An antibody Fv against a DUF4365 domain-containing protein from Actinokineospora

The Fv covered the target's N-terminal helix and the loops and strands beside it, a surface where arginines and a few acidic residues lay among small nonpolar patches. All structures and binding outcomes described here were predicted from models of the complex, and none was measured.

Target sequence: MVDARRVLEDRAVIRVTSLFQESGHVVQKIDGHNDFGEDLYVSFTESCRPTGYTIAVQVKGGLSYRSARGYRVRVRQHAESWRKANAPVVCVVYDPTTDLLYWANASEQLRSAVSLRSIEIPRSAVLDLASVEAFVRDLREYIDDRPAGARLG

Starting Fv: VH: QVQLVQSGAEVKKPGASVKVSCKASGYDFREFPTSWVRQAPGQGIEWMGWIYLLIDATNYAQKVQGRVTMTTDRSTSTAYMDLRSLRSDDTAVYYCARQPEYDSDSDDPDRNKMVWGQGTTVTVSS VL: DVVMTQSPLSLPVTLGQPASISCRSSQSLLDDEGDIELNWFQQRPGQSPRRLIYKASNRDSGVPDRFSGSGSGTDFTLKISRVEAEDVGFYYCMQEVQSPLTFGGGTKVEIK

The predicted pose of the binder on its target:
């Protein structure tokens, strides 16, 4: 049902937006994006100052993303765009039965596998107020460790 | 076994209300939207709306907006469709259906099935 | 609203022969995910509807191989490769690309 899925995805976007804003980060909705409806950029701050680190977030909401090992998001037609993105792409799934957000670094998984069909999200990869600082640290380290153009002196 | 069992036939007069029940079994009723459609005699199928308990949301077709209320009773896994201010053109067979979780990411084929109730005939005549 | 137009309205067929039902939409049924949100339903006499095909071409579990769906954009077809007596009834297409959900007017399949 398209309308029920849209309501659920809208709730998921609100949850993700609120989390990062409450943590002091800048959230920008991506205009004109057509492939999943709701895409965000998150720019990390530190002590209310910009850090220069930005990630793209793909937000999913619903029960169809559950798997035996946690959650799974199909790559479908996005593999090339996600591989080419300047900012790393992070997948976030909202599970309404747990009322929690779960995440994985999609860019990292796509880099490590030639023909990846889906992004795997561990059941333990909860994204909340308690874990958001570690999340930001992990993504900043990932950005710093990327070859060519991702490294800072 | 996934099953939807609806309440029995109803005969009503114009201006009355009808409340059709749809009892779910064999699955977690909360996890799937329940849709309602109707089929007037000799005519096609018309969507009336859906209710999705998991997200506490409803959506009604504009044609019946303001006259219909869809509710659930979680303790009995039962969905209800209450249609008010009945008119003769509300005479139809009313069906409930479990909307499938049709995403290819699921390995459970049961979740991709659309399951229908047996139908409830509502006759509105003076 | 998305208008769904079926043809023919009545389809008399001979047992063992193929049958083809057409459905046309007033706009594209391609969604943001790249899926075509077109379904086909069968309603045998006196029974509830039963989904046969989803996302234009995927056969539901337990649906015989003689049923197939095809099409893209705004033009869609349901085919029955060899009609059997149990295939008598009404067939409906339905779109899920946007609310309200809308059905075609139906095609009555009957044996000559």
């Amino acid at each position: 049902m398209v309308d029920a899925r849209r309501v659920l995805e809208d709730r998921a976007v609100i949850r993700v937006t609120s989390l990062f804003q409450e943590s002091g980060h800048v959230v920008q909705k991506i205009d004109g994006h057509n492939d999943f409806g709701e895409d965000l950029y998150v720019s990390f701050t530190e002590s209310c100052r910009p850090t220069g680190y930005t990630i793209a977030v793909q937000v999913k909401g619903g029960l169809s993303y559950r798997s035996a090992r946690g959650y799974r998001v199909r790559v479908r037609q996005h593999a090339e765009s996600w591989r080419k993105a300047n900012a790393p792409v992070v997948c976030v799934v909202y599970d309404p039965t747990t009322d929690l957000l779960y995440w994985a670094n999609a860019s990292e998984q796509l880099r490590s596998a030639v023909s990846l069909r889906s992004i795997e999200i561990p059941r333990s990869a909860v994204l909340d107020l308690a874990s958001v600082e570690a999340f930001v640290r992990d993504l900043r380290e990932y950005i710093d460790d990327r070859p060519a153009g991702a490294r800072l002196g | 076994q996934v099953q939807l069992v609806q309440s029995g036939a109803e005969v009503k007069k114009p201006g009355a209300s009808v409340k059709v029940s749809c009892k779910a079994s064999g699955y977690d009723f909360r996890e799937f939207p329940t849709s309602w459609v109707r089929q007037a005699p000799g005519q096609g199928i018309e969507w009336m709306g859906w209710i999705y308990l998991l997200i506490d949301a409803t959506n009604y077709a504009q044609k019946v907006q303001g006259r219909v209320t869809m509710t659930t009773d979680r303790s009995t896994s039962t969905a209800y469709m209450d249609l008010r201010s009945l008119r003769s053109d509300d005479t139809a067979v009313y069906y409930c259906a479990r909307q499938p979780e049709y995403d290819s990411d699921s390995d459970d084929p049961d979740r991709n099935k659309m399951v229908w109730g047996q139908g409830t005939t509502v006759t509105v005549s003076s | 609203d998305v208008v769904m137009t079926q043809s023919p309205l009545s389809l008399p067929v001979t047992l063992g022969q193929p049958a083809s039902i057409s459905c046309r939409s007033s706009q594209s049924l391609l969604d943001d995910e790249g899926d075509i949100e077109l379904n086909w339903f069968q309603q045998r006499p006196g029974q509830s509807p039963r989904r046969l095909i989803y996302k234009a071409s995927n056969r539901d579990s337990g649906v015989p191989d003689r049923f197939s769906g095809s099409g893209s954009g705004t033009d869609f077809t349901l085919k029955i490769s060899r009609v059997e007596a149990e295939d008598v009834g009404f067939y409906y297409c339905m779109q899920e690309v946007q609310s309200p959900l809308t059905f075609g007017g139906g095609t009555k399949v009957e044996i000559k």

Binder residues carry the prefix H: for the heavy chain or L: for the light chain, and residues without a prefix belong to the target. Numbering is sequential along each chain. Each mutant was built on, and compared with, the best design so far, called the reference.

H:S104P+L:I36T was predicted to be neutral. Neither H:Ser104 in CDR-H3 nor L:Ile36 in CDR-L1 had a steady contact, and the threonine found none. In a shifted pose, the proline's backbone hydrogen-bonded to Arg76 and H:Asp103 reached Lys60 and Tyr65, while H:Gln99 left Met1 and H:Glu101 left Ser64. Gains and losses apparently cancelled, and the starting design remained the reference.

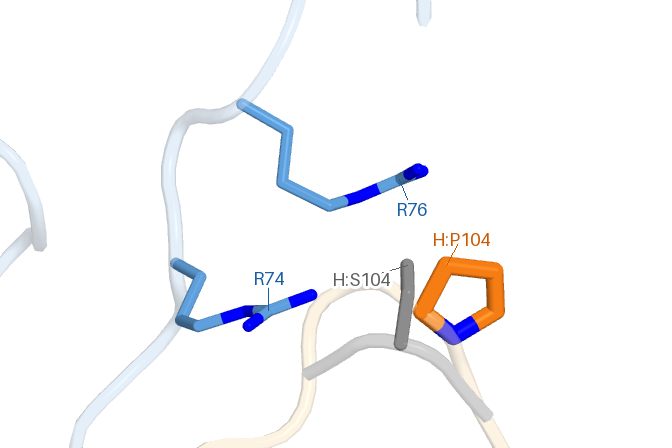
H:S104P near Arg74 and Arg76, with the old side chain gray, the new one orange and target residues blue. The close-ups each come from a single predicted structure, whose polar contacts are dashed; some don't hold up in repeat predictions, and the text doesn't count them.

H:L54D+H:S106I+L:L101N was predicted to be strongly deleterious, and no reliable complex emerged. H:Leu54 in CDR-H2 had rested against Leu63, Pro96 and Thr97, and L:Leu101 in CDR-L3 against Met1, whereas H:Ser106 had no lasting partner. Putting a carboxylate on a largely nonpolar patch was a plausible cost, although the three swaps could not be separated.

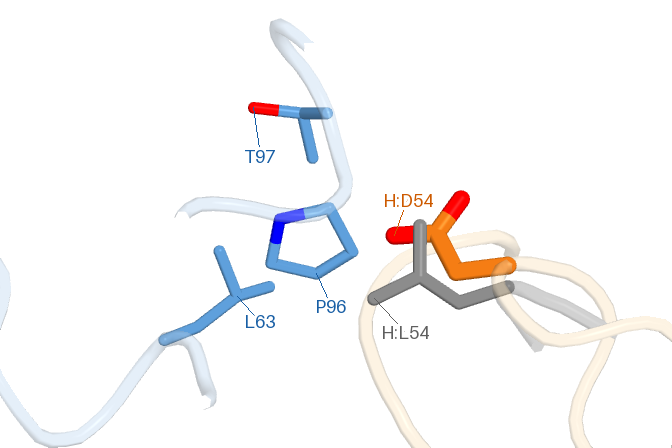
H:L54D beside Leu63, Pro96 and Thr97.

For H:I55W alone, the prediction was strongly deleterious. H:Ile55 in CDR-H2 had lain against Val7 and Leu8 on the helix, with its backbone hydrogen-bonded to Arg11. The mutant had no dependable pose. Tryptophan is also hydrophobic, so the likely trouble was the size and shape of its rigid indole.

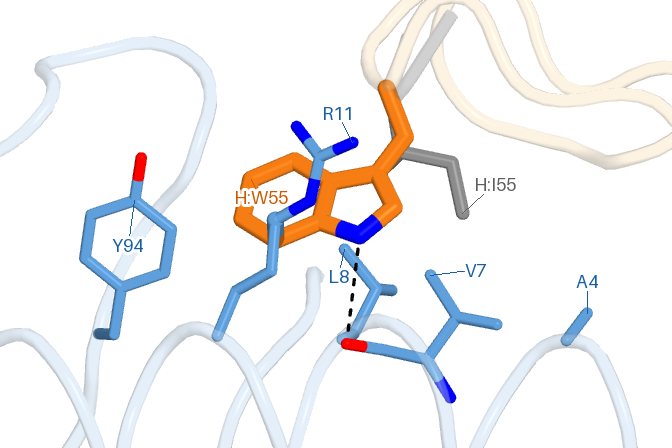
H:I55W with Ala4, Val7, Leu8, Arg11 and Tyr94.

H:E31V+H:W50V was also predicted to be strongly deleterious, leaving the docking uncertain. H:Glu31 in CDR-H1 had touched Leu63 and formed a salt bridge with Arg66, while H:Trp50 in CDR-H2 had covered Met1, Asp3 and Ala4. Valine offers neither the charge of one nor the broad face of the other, and either loss could have been responsible.

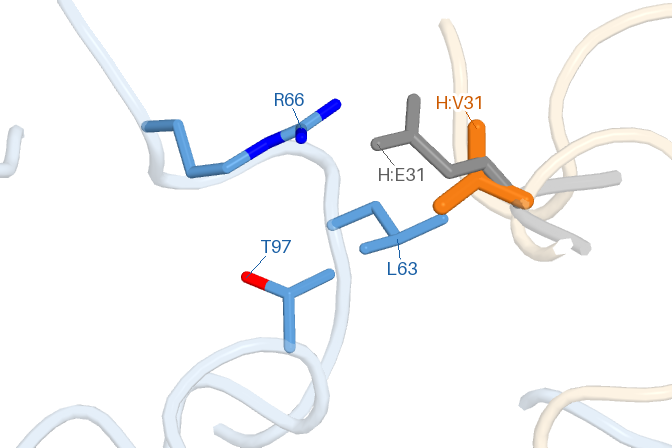
H:E31V near Leu63, Arg66 and Thr97.

H:E31S+H:N59Q+L:D32L gave a strongly deleterious prediction and no settled pose. Serine could not replace the salt bridge to Arg66, and glutamine lengthened the CDR-H2 amide that had hydrogen-bonded to Asp3. L:Asp32 in CDR-L1 had only grazed the target's Asp35 and Phe36. Lost polar pairings may have contributed, but no single swap could be blamed.

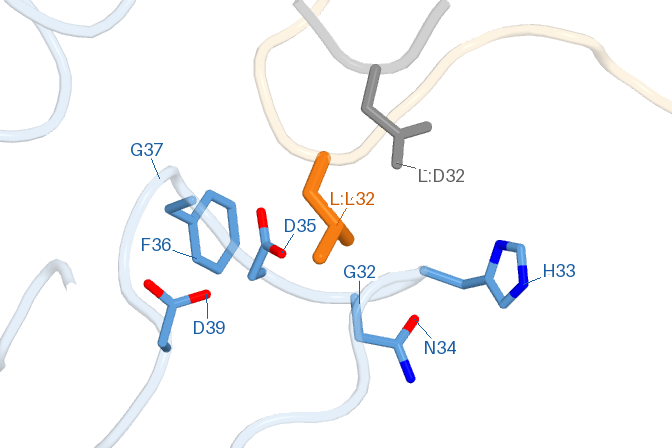
L:D32L beside the target loop containing His33, Asp35 and Phe36.

L:E33L was predicted to be neutral. The CDR-L1 glutamate had paired with Lys60 but also sat close to the like charge of Glu9. Leucine gave up both and leaned on Arg6. As the pose moved, H:Glu101 and H:Asp103 gained hydrogen bonds, but H:Asp103 itself approached Glu9, and contacts with Met1, Asp3 and Ser64 lapsed. The glutamate's attraction and repulsion may have roughly balanced.

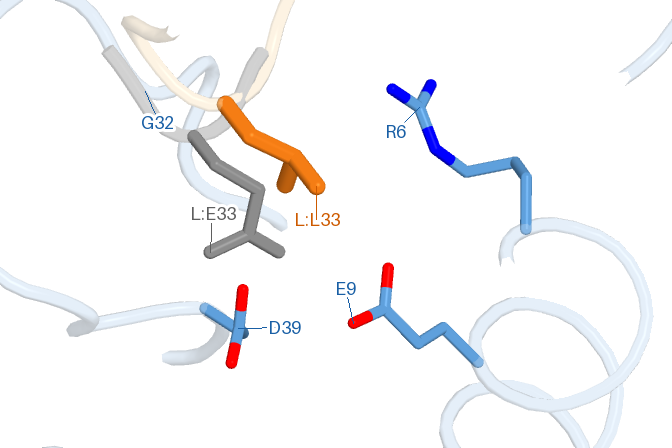
L:E33L near Arg6, Glu9, Gly32 and Asp39.

On its own, H:S104P came out neutral in the prediction. This time the proline, like the serine, held no steady contact. Elsewhere H:Glu101 traded packing against Ser64 for a hydrogen bond to the Leu63 backbone, H:Arg111 met Leu63, and L:Asp32 paired with Arg6. The loop seemed to tolerate the more rigid residue without profiting from it.

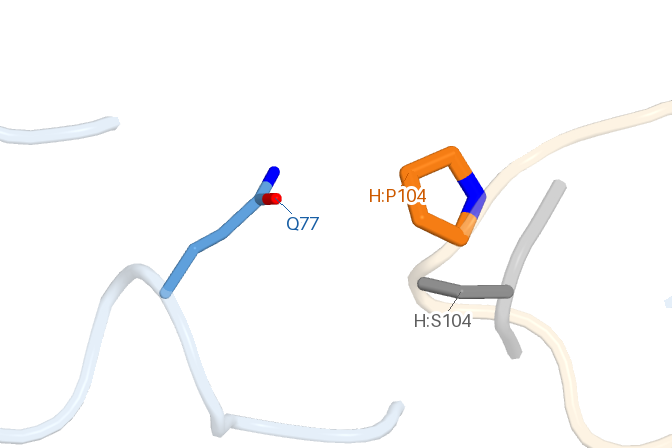
H:S104P near Gln77.

H:I55E+L:D32Q was predicted to be deleterious, and the Fv could not be placed with confidence. Glutamate put a charge where isoleucine had met Val7 and Leu8, while glutamine removed one from a peripheral site. Although Arg11 lay close by, the nonpolar face of the helix probably suited an acid poorly.

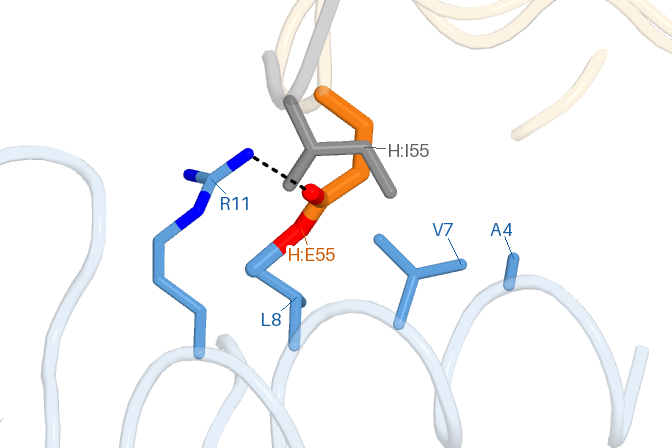
H:I55E with Ala4, Val7, Leu8 and Arg11.

For H:I55E+H:S106H+L:E33F, the predicted effect was strongly deleterious, again without a trustworthy complex. Besides changing the helix contact, this mutant placed histidine at a CDR-H3 position with no steady partner and phenylalanine where L:Glu33 had paired with Lys60. The shared H:I55E was a suspect, and the larger penalty suggested a further cost from the accompanying swaps.

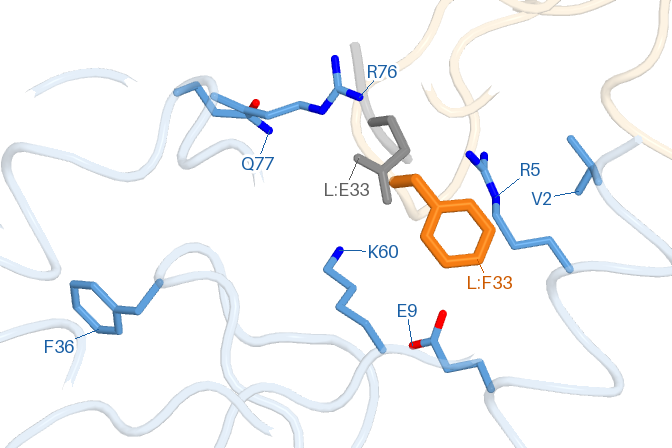
L:E33F among Arg5, Glu9, Phe36, Lys60 and Arg76.

L:L101H was predicted to be beneficial, and it became the reference. The CDR-L3 leucine had packed against Met1, whereas histidine just brushed Asp3. L:Asp32 gained a salt bridge to Arg6, and H:Gln99 lost Met1. An imidazole may suit an acidic neighbour better than leucine does, but so faint a contact explained little, and the Arg6 bridge had already appeared in a neutral mutant.

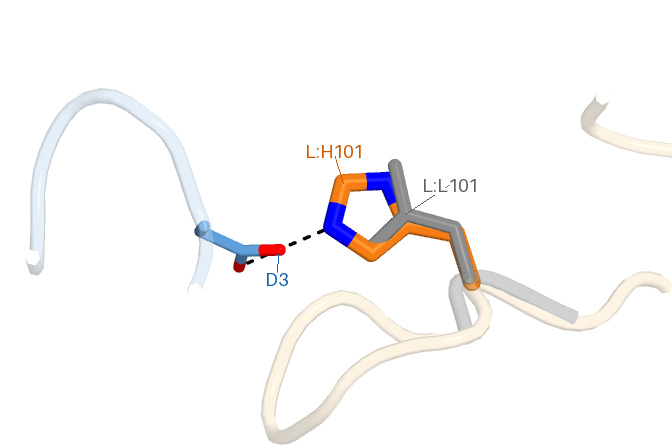
L:L101H next to Asp3.

On this background, H:E31L+H:W50M+L:D32E was predicted to be strongly deleterious and yielded no convincing pose. Leucine removed the charge facing Arg66, and flexible methionine replaced the indole now lying over Asp3, Ala4 and Val7. Glutamate kept the charge that paired with Arg6 but extended its reach. Every mutant lacking H:Glu31 had fared badly, though always with other swaps present.

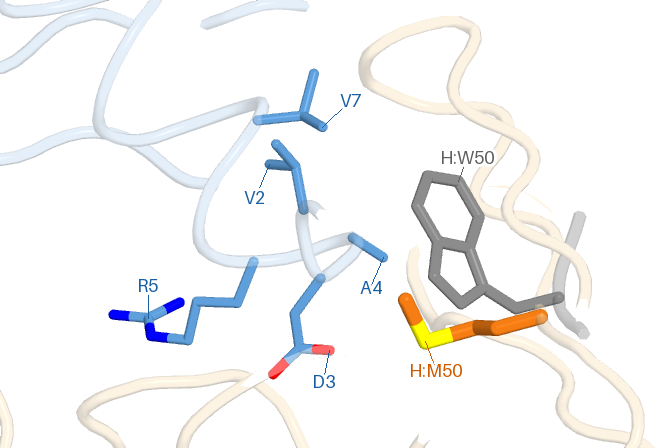
H:W50M with Val2, Asp3, Ala4, Arg5 and Val7.

H:Y102L+H:D103G+H:S104L, three adjacent swaps in CDR-H3, was predicted to be strongly beneficial and was carried forward. Previously, H:Tyr102 and H:Ser104 had made backbone hydrogen bonds to Arg5 and Arg76, respectively. H:Asp103 had touched Arg5 and bonded to Tyr65, but lay near Glu9. In the new pose, H:Leu102 packed against Ala4 and Leu8 and made backbone-to-backbone hydrogen bonds with Leu63 and Ser64. H:Leu104 lay against Arg5 and Tyr65, its backbone bonding to Ser64 and Tyr65, while H:Gly103 only skimmed the surface.

The shift also brought H:Pro33 from Ala4 to Met1 and let H:Trp50 and H:Asn59 hydrogen-bond to Asp3, although H:Trp50 left Val7 and H:Tyr52 left Ala4. Nonpolar packing, main-chain pairing and relief of the Glu9 repulsion could all have helped, so the credit belonged to the three swaps together.

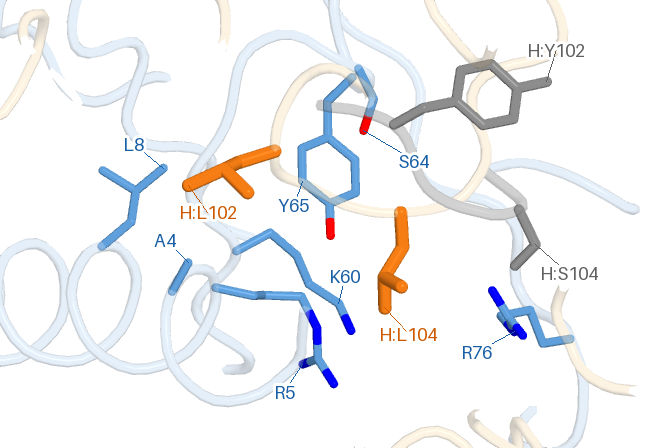
H:Y102L and H:S104L with Ala4, Arg5, Leu8, Ser64 and Tyr65.

H:P33I was predicted to be neutral and was not kept. Isoleucine at this CDR-H1 position packed against Met1 just as proline had, and H:Tyr52 picked up Leu8. Either nonpolar side chain appeared adequate for the methionine.

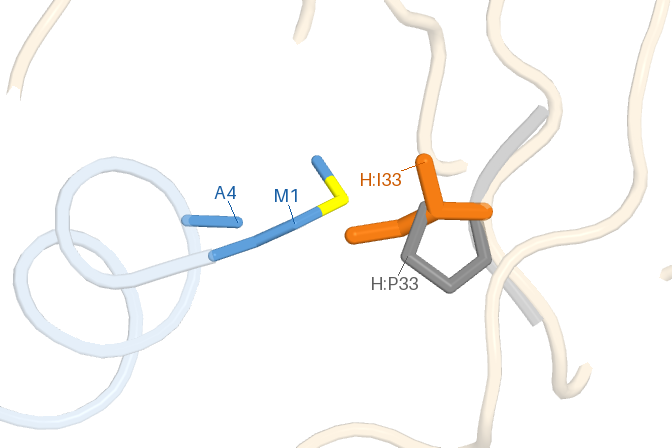
H:P33I beside Met1 and Ala4.

The single swap H:L102Q was predicted to be deleterious. Glutamine touched Ser64 but lost the leucine's packing against Ala4 and Leu8 and its main-chain bonds to Leu63 and Ser64. H:Leu104 also slipped off Arg5. The branched nonpolar side chain had probably anchored the loop, holding its backbone in position to pair with the target's.

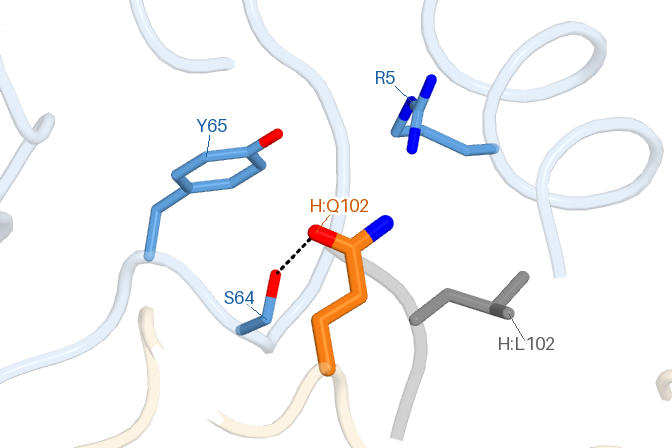
H:L102Q near Arg5, Ser64 and Tyr65.

H:N59D+H:G103R+L:E37L drew a deleterious prediction. Arginine, replacing the barely engaged glycine, paired with Glu9 and packed against Tyr65, but came close to Arg6. H:Asp59 touched Met1 instead of bonding to Asp3, and L:Leu37 in CDR-L1 lost the glutamate's packing against Val2. In the altered pose H:Asp105 gained a backbone bond to Arg72, while H:Trp50 lost its bond to Asp3 and both H:Pro33 and H:Gln99 left Met1. The loosened hold on the N-terminus may have outweighed the new salt bridge.

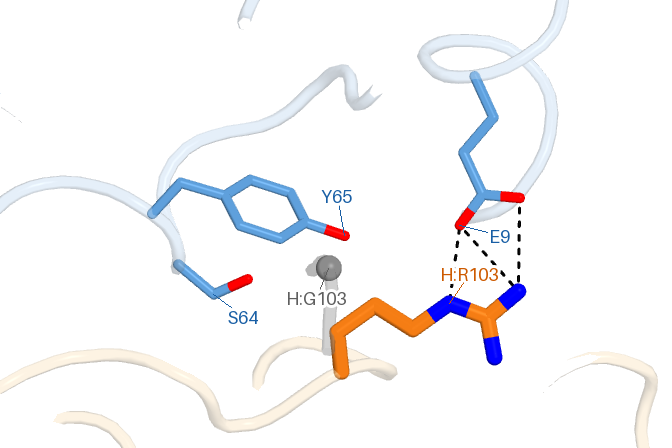
H:G103R with Glu9, Ser64 and Tyr65.

H:L54I+H:L102R+H:D107P was predicted to be strongly deleterious. H:Ile54 kept Pro96 but lost Leu63 and Thr97. H:Arg102 abandoned the leucine's packing and main-chain bonds to lie against Arg5, paired with Glu9 yet close to Arg6. H:Pro107 in CDR-H3 touched Tyr65 in place of the aspartate's salt bridges to Arg72 and Arg74. The pose moved, H:Pro33 and H:Trp50 left Met1, and H:Trp50 lost its bond to Asp3. Fresh contacts with Ala4 and Met1 from other residues apparently could not offset so many losses.

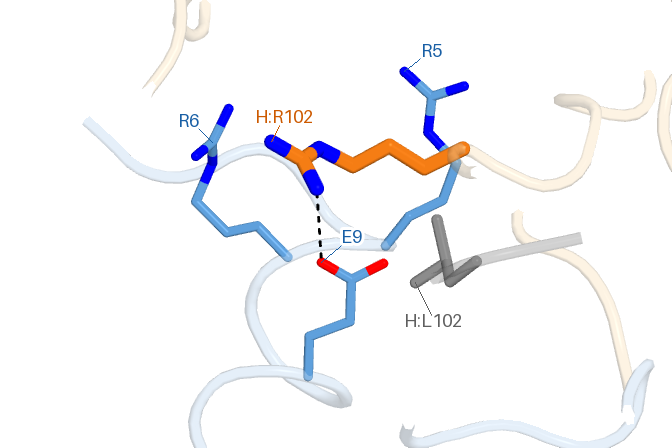
H:L102R among Arg5, Arg6 and Glu9.

H:Q99E+L:E96D was predicted to be beneficial and became the reference. H:Glu99 in CDR-H3 packed against Met1 as glutamine had. L:Asp96 in CDR-L3 kept the glutamate's packing against Met1, its hydrogen bond to that residue's backbone and its main-chain bond with Val2. H:Ile55 lost Val7. These contacts did not account for the gain, although an extra acid might have suited the positively charged amino terminus.

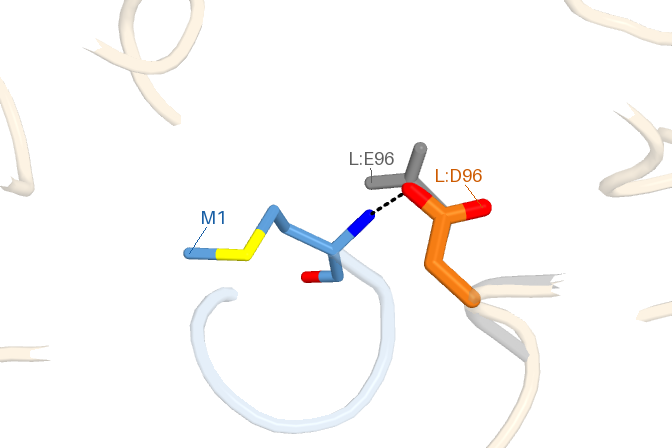
L:E96D beside Met1.

That mutant was the best design overall, carrying H:Q99E+H:Y102L+H:D103G+H:S104L and L:E96D+L:L101H. It was predicted to be far better than the starting Fv, and its interface was modelled with confidence.

Final Fv: VH: QVQLVQSGAEVKKPGASVKVSCKASGYDFREFPTSWVRQAPGQGIEWMGWIYLLIDATNYAQKVQGRVTMTTDRSTSTAYMDLRSLRSDDTAVYYCAREPELGLDSDDPDRNKMVWGQGTTVTVSS VL: DVVMTQSPLSLPVTLGQPASISCRSSQSLLDDEGDIELNWFQQRPGQSPRRLIYKASNRDSGVPDRFSGSGSGTDFTLKISRVEAEDVGFYYCMQDVQSPHTFGGGTKVEIK

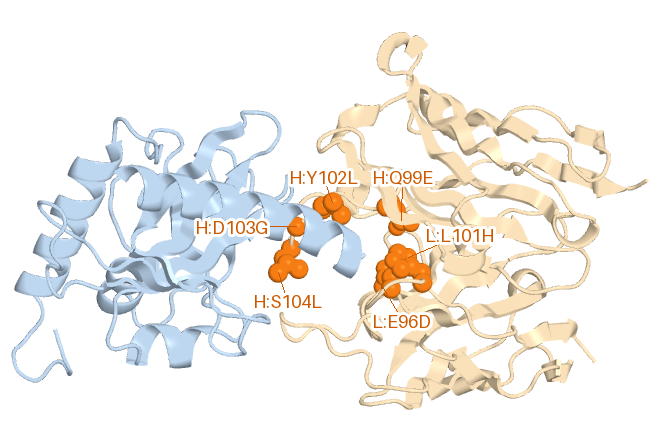
The final complex, with the target pale blue, the binder pale orange and side chains that differ from the start as orange spheres.

Taken together, the predictions favored a binder that enclosed the target's N-terminus and laid aliphatic side chains along the helix and neighbouring loops. H:Pro33, H:Glu99 and L:Asp96 surrounded Met1, while the broad ring of H:Trp50, the amide of H:Asn59 and the imidazole of L:His101 all hydrogen-bonded to Asp3 in the final model. H:Leu102 and H:Ile55 met the helix around Leu8, and both had direct support from single swaps. H:Leu54 covered Pro96 and Thr97, and H:Leu104, following a flexible glycine, lay against Arg5 and Tyr65.

Around this core, the favored designs answered basic residues with acids: H:Glu31 for Arg66, H:Asp107 for Arg72 and Arg74, H:Asp105 and L:Asp35 for Arg76, and L:Asp31 and L:Asp32 for Arg5, the latter also reaching Arg6. None of these was tested alone, and the L:Glu33 bridge to Lys60 was dispensable in the starting design. The predictions argued against a bulky ring at H:55 and a polar side chain at H:102. Less directly, because other swaps came with them, they disfavored acids at H:54 or H:55, removal of H:Glu31 or H:Trp50, and arginines that reached Glu9 only by approaching Arg6.